Designing an antibody against competence protein ComE

Our target is competence protein ComE, from Betaproteobacteria: MFKLSWLRRTLIGLSCWVICAAASALDINQANEAELDSLKGMGPALSRHVLKARAEEDFKSWADLLQRVSGMGPGKAKQFSAQGLTVNGQTFPEAREPKHHGQQRP

We start from this antibody Fv: VH: QVQLVQSGAEVKKPGASVKVSCKAFGYTDTSYYIHWVRQAPGQGLEWVGWILPLDGLTNYAQKFQGRVTMTRDTSISTAYMELSRLRSDDTAVYYCARRLFGSSHRFIWGQGTMVTVSS VL: DIQMTQSPSSVSASVGDRVTIACRASESVDDHLNWYQQRPGKAPQLLIYAADNLESGVPSRFSGSGSGTDFTLTINSLQPEDFATYYCQQLRGMKWTFGGGTKLEIK

Co-folded model of the target and the binder:
Amino acid sequence: MFKLSWLRRTLIGLSCWVICAAASALDINQANEAELDSLKGMGPALSRHVLKARAEEDFKSWADLLQRVSGMGPGKAKQFSAQGLTVNGQTFPEAREPKHHGQQRP
Amino acid sequence: QVQLVQSGAEVKKPGASVKVSCKAFGYTDTSYYIHWVRQAPGQGLEWVGWILPLDGLTNYAQKFQGRVTMTRDTSISTAYMELSRLRSDDTAVYYCARRLFGSSHRFIWGQGTMVTVSS
Amino acid sequence: DIQMTQSPSSVSASVGDRVTIACRASESVDDHLNWYQQRPGKAPQLLIYAADNLESGVPSRFSGSGSGTDFTLTINSLQPEDFATYYCQQLRGMKWTFGGGTKLEIK
């Protein structure tokens, strides 16, 4: 189990822990079903979709998560990120012009 | 990381069934597919199918439809592959494989289980 | 199903030689291609993942290249332990396909 290694990395960061205390967020690529279900707004159907998509391949980014998981829209992503969810350590980017669009695509 | 340990070698007669086990140790989360691959002596690698322990869903290669059954027991982190109505050309080493935690393309393989089907 | 064509099926070479093995997919697999080495009587061992990434502990004389449909494994300066069988594996999607294998024999 990598939990000891994960905890050791967290402890190594203690020199900036005053700022980094919130950095012990839940990462989508490491979360188990119970941890996902603890997020407000994450129902059993959505958590199962997340886990099945991750079973194929880890998520590369928030954009990848939104693309591969039906029911994970920008609103939910913002909501979960606000609760500490990360993708590879990254929080959800601030909203861009959503539209026309969704049309404003890179 | 995860380690996969398979059950021991089996000798069977034609028409029998065999059930091979694959036990996961370490990071045993149920949300990783367990793939099964076989290799007949002197031959290449052949995909048999997968099971997702989370919900028990399976997918089998067409060649094995109707003869293979994959199951799991999540309480002991173990997946099973059962092949029925064995023929001599089912003689092979059977491997299980699972994606590594934290990697998208890397897989760990079990040590293999030799199944010999002979009259 | 995605078919993998691996060539050559065997190659004879000497220690110190450079060997190139090819795999071609029947449709794009992007970078979802792994290379395995299998010594006689042993399980397959991962060499290269995601087309061109060396697995931990694999010597730098091994390299992978390609994307889409055409992939190459290169072994520079062959060593005695490199005489084995090599397989490519596509893993795009849920259904795996392997190349037919390349047996590398000492000349």

Every structure and every shift in binding described here is computed by a model, and none is measured.

Round one makes H:L57D in the starting design, and the variant is predicted to be the far stronger binder. H: and L: mark the heavy and light chains, each numbered sequentially, while target residues have no prefix. With leucine, the model cannot place the antibody reliably. With aspartate it can, and H:D57 forms a salt bridge with K52. A negative charge presumably suits this lysine much better than a hydrocarbon does. This becomes the running best.

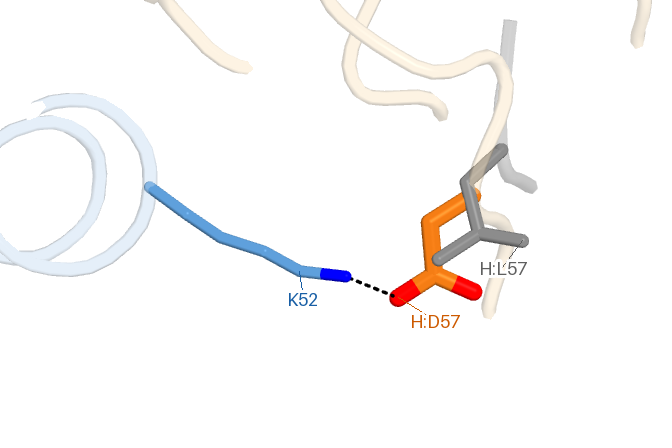
H:L57D beside K52, with the old side chain gray, the new one orange and the target blue. Each close-up shows one of several predicted models, with close polar atoms joined by dashes; the text goes by what most predictions agree on, which may be fewer bonds.

Round two puts H:Y33L and H:R99D in place, and the target is modelled as engaged far worse than by the running best. Beforehand, H:Y33 rests against A55 and E56, while H:R99 hydrogen-bonds to the R54 backbone and pairs with D58. Afterwards, no dependable arrangement emerges. An aspartate could repel D58, but this round cannot separate the two changes.

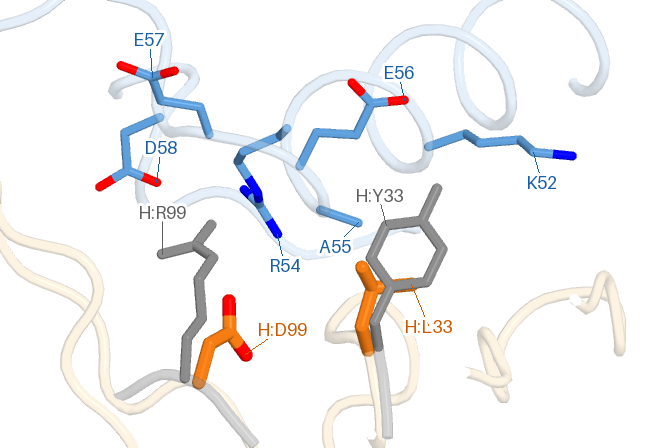
H:R99D and H:Y33L, overlaid on the earlier pose, with K52 and R54 through D58.

Round three tries H:S31W, and predicted engagement fades sharply. The serine, in the first heavy-chain loop, sits against L51 and hydrogen-bonds to R54. Tryptophan leaves the binding mode uncertain, perhaps because it is too bulky to lie so close to the target's helix.

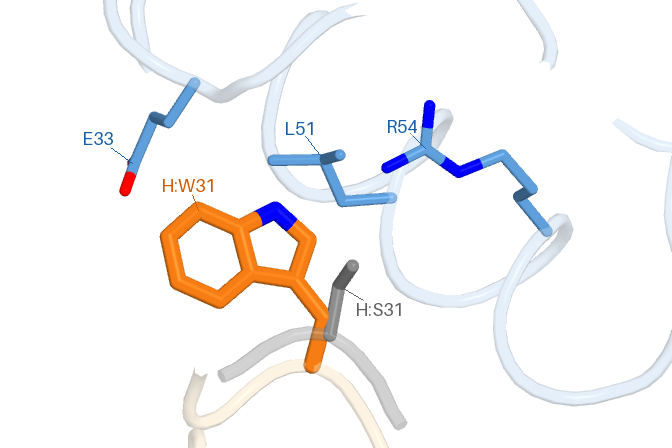
H:S31W with E33, L51 and R54.

Round four combines H:S31F with H:Y32R, and computed affinity decreases greatly. The variant finds no convincing fit. Phenylalanine removes the hydroxyl that bonds to R54 and again adds bulk. H:Y32 has no lasting contact to lose, although an arginine there may do harm of its own.

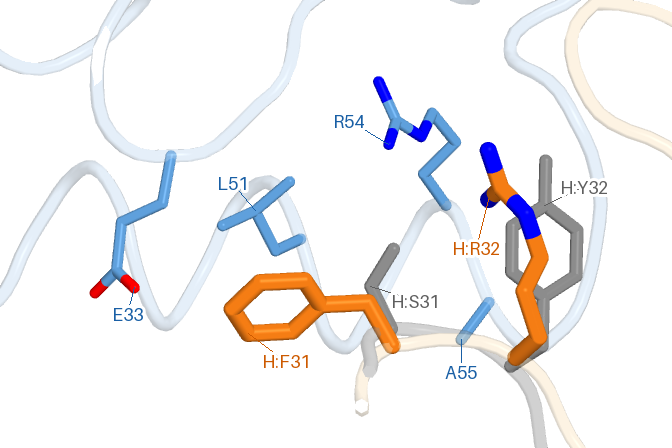
H:S31F and H:Y32R with E33, L51, R54 and A55.

If you make H:Y33M and H:L54N, as round five does, predicted binding goes far down. We give up the ring against A55 and E56 along with a leucine that leans on R48 and L51, and the placement becomes unreliable. Polar asparagine is plausibly a poor partner for L51, though either change could be responsible.

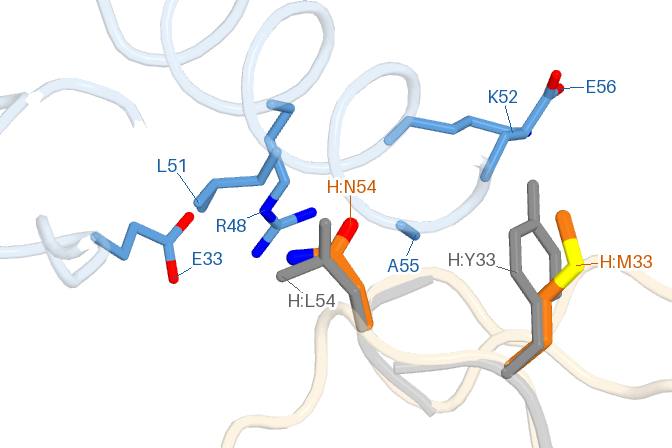
H:L54N and H:Y33M, overlaid on the earlier pose, near R48, L51, A55 and E56.

Round six builds H:R99Q from the running best, giving what is expected to be a much weaker binder. The model no longer settles on a complex. Glutamine can donate hydrogen bonds, but it is shorter than arginine and cannot form the salt bridge with D58. That suggests charge and reach matter at this spot in the third heavy-chain loop.

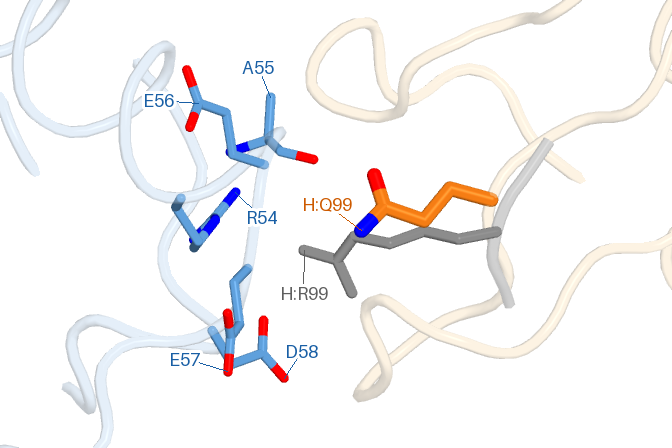
H:R99Q, overlaid on the earlier pose, with R54 through D58.

With H:D29L and H:L54W in place for round seven, modelled engagement is far worse than the running best's. H:D29 only grazes N32 and R54, whereas H:L54 lies against R48 and L51. Tryptophan may crowd that patch, but with paired changes and no trustworthy structure, this is a guess.

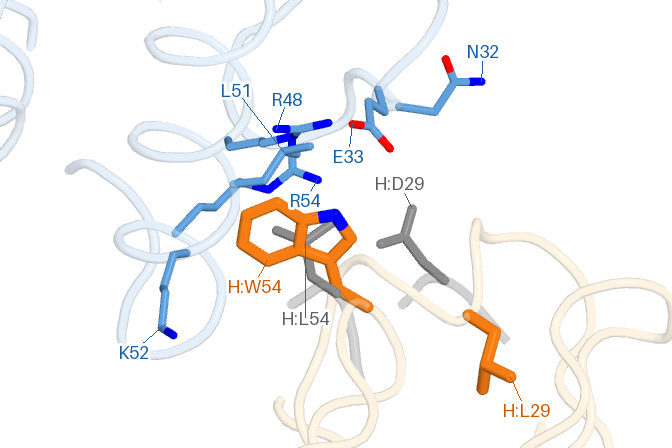
H:L54W and H:D29L near N32, R48, L51 and R54.

Round eight pairs H:Y33L with H:F101V, and predicted engagement intensifies greatly. Where tyrosine covers A55 and E56, leucine just brushes A55. Valine sits against Q30 as phenylalanine does, and H:D29 now settles against N32. Smaller side chains may let the loops seat better, but the contacts do not clearly explain so large a gain, and neither change can claim it alone. Since H:L33 is tolerated here, H:R99D looks the likelier culprit in round two. Both changes enter the running best.

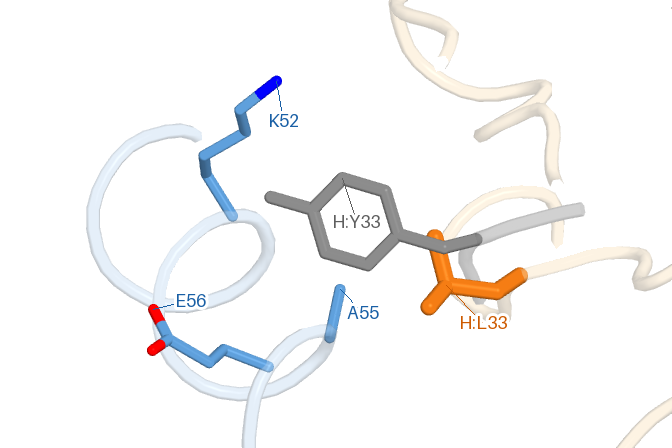
H:Y33L with K52, A55 and E56.

Round nine makes L:M94L, and computed affinity decreases. In the third light-chain loop, both side chains lie against E56, so the contacts leave the loss unexplained. Flexible, unbranched methionine may simply follow the surface better.

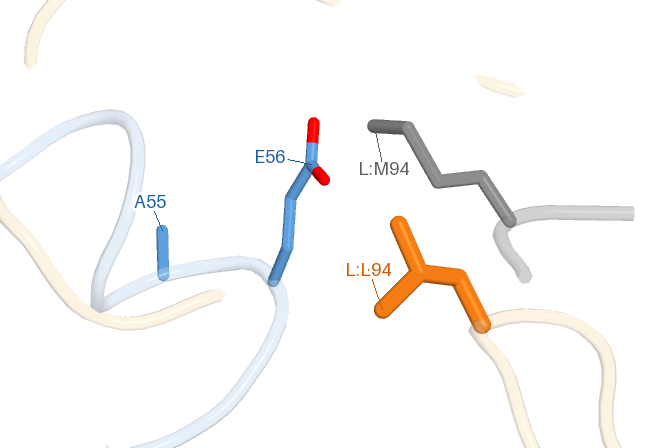
L:M94L with A55 and E56.

Make H:S31Y, as in round ten, and predicted binding drops steeply. Tyrosine keeps the L51 contact, reaches N32 and hydrogen-bonds to the E33 backbone. Elsewhere, H:L33 presses closer to A55 and L:H32 bonds to E57. But the serine's bond to R54 is gone, H:D29 loses its packing with N32, and H:V101 its packing with Q30. As with the other aromatics here, bulk seems to disturb the fit, and the new contacts do not compensate.

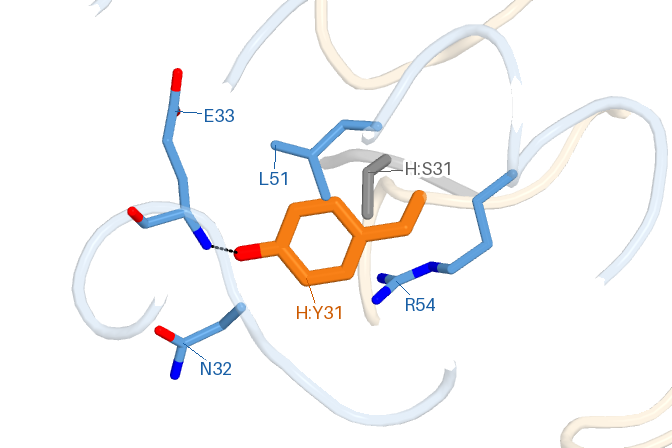
H:S31Y with N32, E33, L51 and R54.

Round eleven builds the H:D55F variant, predicted to be by far the weaker binder. In the second heavy-chain loop, a salt bridge to K52 gives way to a ring lying along R48 and K52. Neighbouring H:L54 trades R48 for E33, and H:L33 moves against A55. Nonpolar contact is apparently a poor substitute for pairing with the lysine's charge.

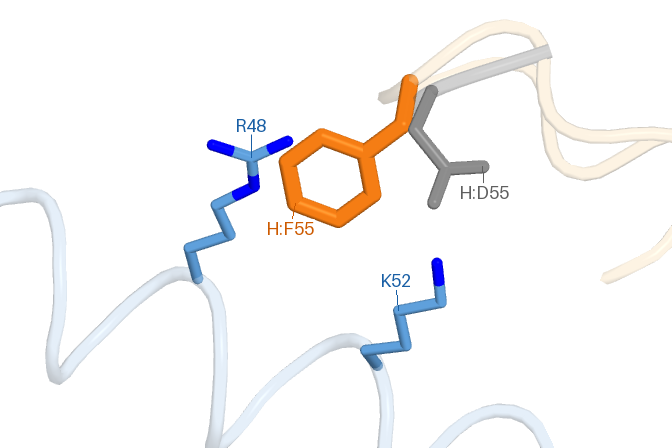
H:D55F with R48 and K52.

With H:L54Y and L:M94L in round twelve, the target is expected to be engaged far worse than by the running best. The old residues touch R48, L51 and E56, while the variant cannot be placed with any certainty. L:M94L alone costs less, so the tyrosine probably adds to the damage, consistent with limited room at H:L54.

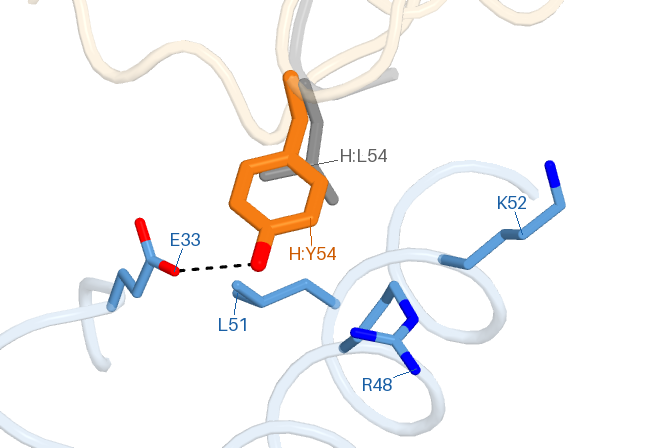
H:L54Y with E33, R48, L51 and K52.

Round thirteen tries H:S104N, and modelled engagement intensifies. The serine, in the third heavy-chain loop, hardly reaches D58. Asparagine rests against E57 and hydrogen-bonds to the D58 backbone, and the backbone of H:L54 gains a bond to R48. The longer polar side chain seems to close a gap to this target loop. We carry it forward in the running best.

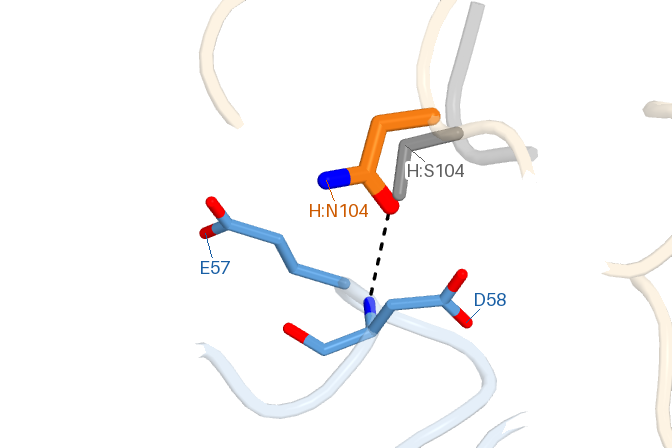
H:S104N with E57 and D58.

Round fourteen makes H:R99N, and computed affinity decreases sharply. Arginine holds D58 and the R54 backbone despite sitting near the positive charge of R54, while asparagine keeps no stable contact. Any relief from that repulsion appears small beside the loss of charge pairing and reach, echoing the glutamine result.

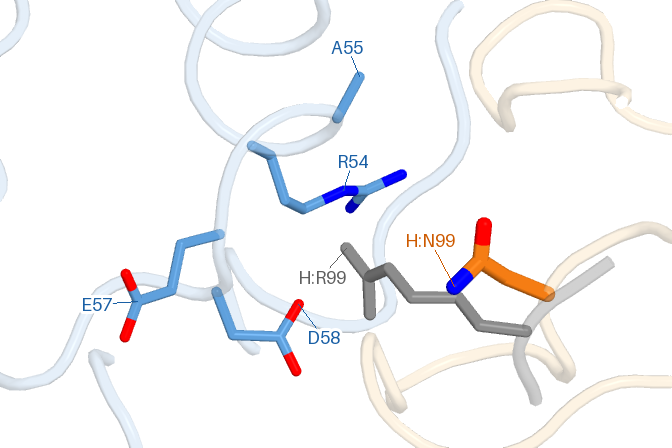
H:R99N with R54, A55, E57 and D58.

If you make H:L33A and L:M94T, as in round fifteen, predicted binding goes down a long way. Alanine loses the faint touch on A55. Threonine replaces methionine's packing against E56 with hydrogen bonds to the backbones of A55 and E56, and lies against A55. The antibody shifts, with H:Y32 bonding to the Q30 backbone and H:R99 to that of N29. Meanwhile H:S31 and H:R99 lose their bonds to R54, and H:L54 its bond to R48. The shift seems a poor trade, though we cannot assign it to either change.

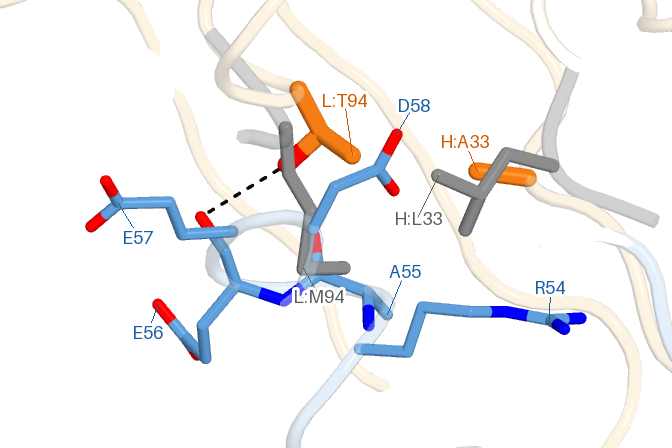
L:M94T and H:L33A, the old binder overlaid on the new pose, with R54 through D58.

The overall best is the round thirteen design, carrying H:Y33L, H:L57D, H:F101V and H:S104N. Its interface is confidently modelled, and it is predicted to bind far better than the start: VH: QVQLVQSGAEVKKPGASVKVSCKAFGYTDTSYLIHWVRQAPGQGLEWVGWILPLDGDTNYAQKFQGRVTMTRDTSISTAYMELSRLRSDDTAVYYCARRLVGSNHRFIWGQGTMVTVSS VL: DIQMTQSPSSVSASVGDRVTIACRASESVDDHLNWYQQRPGKAPQLLIYAADNLESGVPSRFSGSGSGTDFTLTINSLQPEDFATYYCQQLRGMKWTFGGGTKLEIK

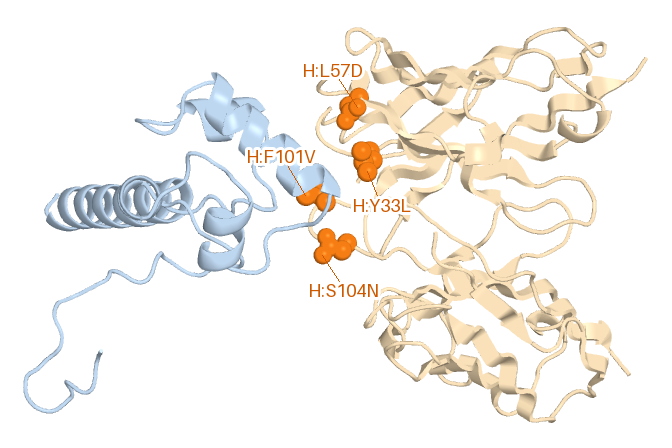
The final complex, with the target pale blue, the binder pale orange and side chains that differ from the start as orange spheres.

So what does ComE want from a binder? The predictions favor matched charges: aspartates at H:D55 and H:D57 facing K52, and a long, positive H:R99 reaching D58 and the R54 backbone. Along the helix, they favor a small hydrogen-bonding H:S31 beside L51 and R54, and a medium-sized aliphatic H:L54 against R48 and L51. H:L52, never varied, adds packing against K52 and A55. Nearby, they favor the amide of H:N104 at E57 and D58, and flexible L:M94 against E56. H:L33 and H:V101, the latter touching Q30, are preferred as a pair to the original aromatics.

The predictions argue against aromatic rings in place of H:S31 or H:D55, and probably H:L54, against shorter, neutral or acidic replacements for H:R99, and against new contacts that come at the cost of the hydrogen bonds to R54.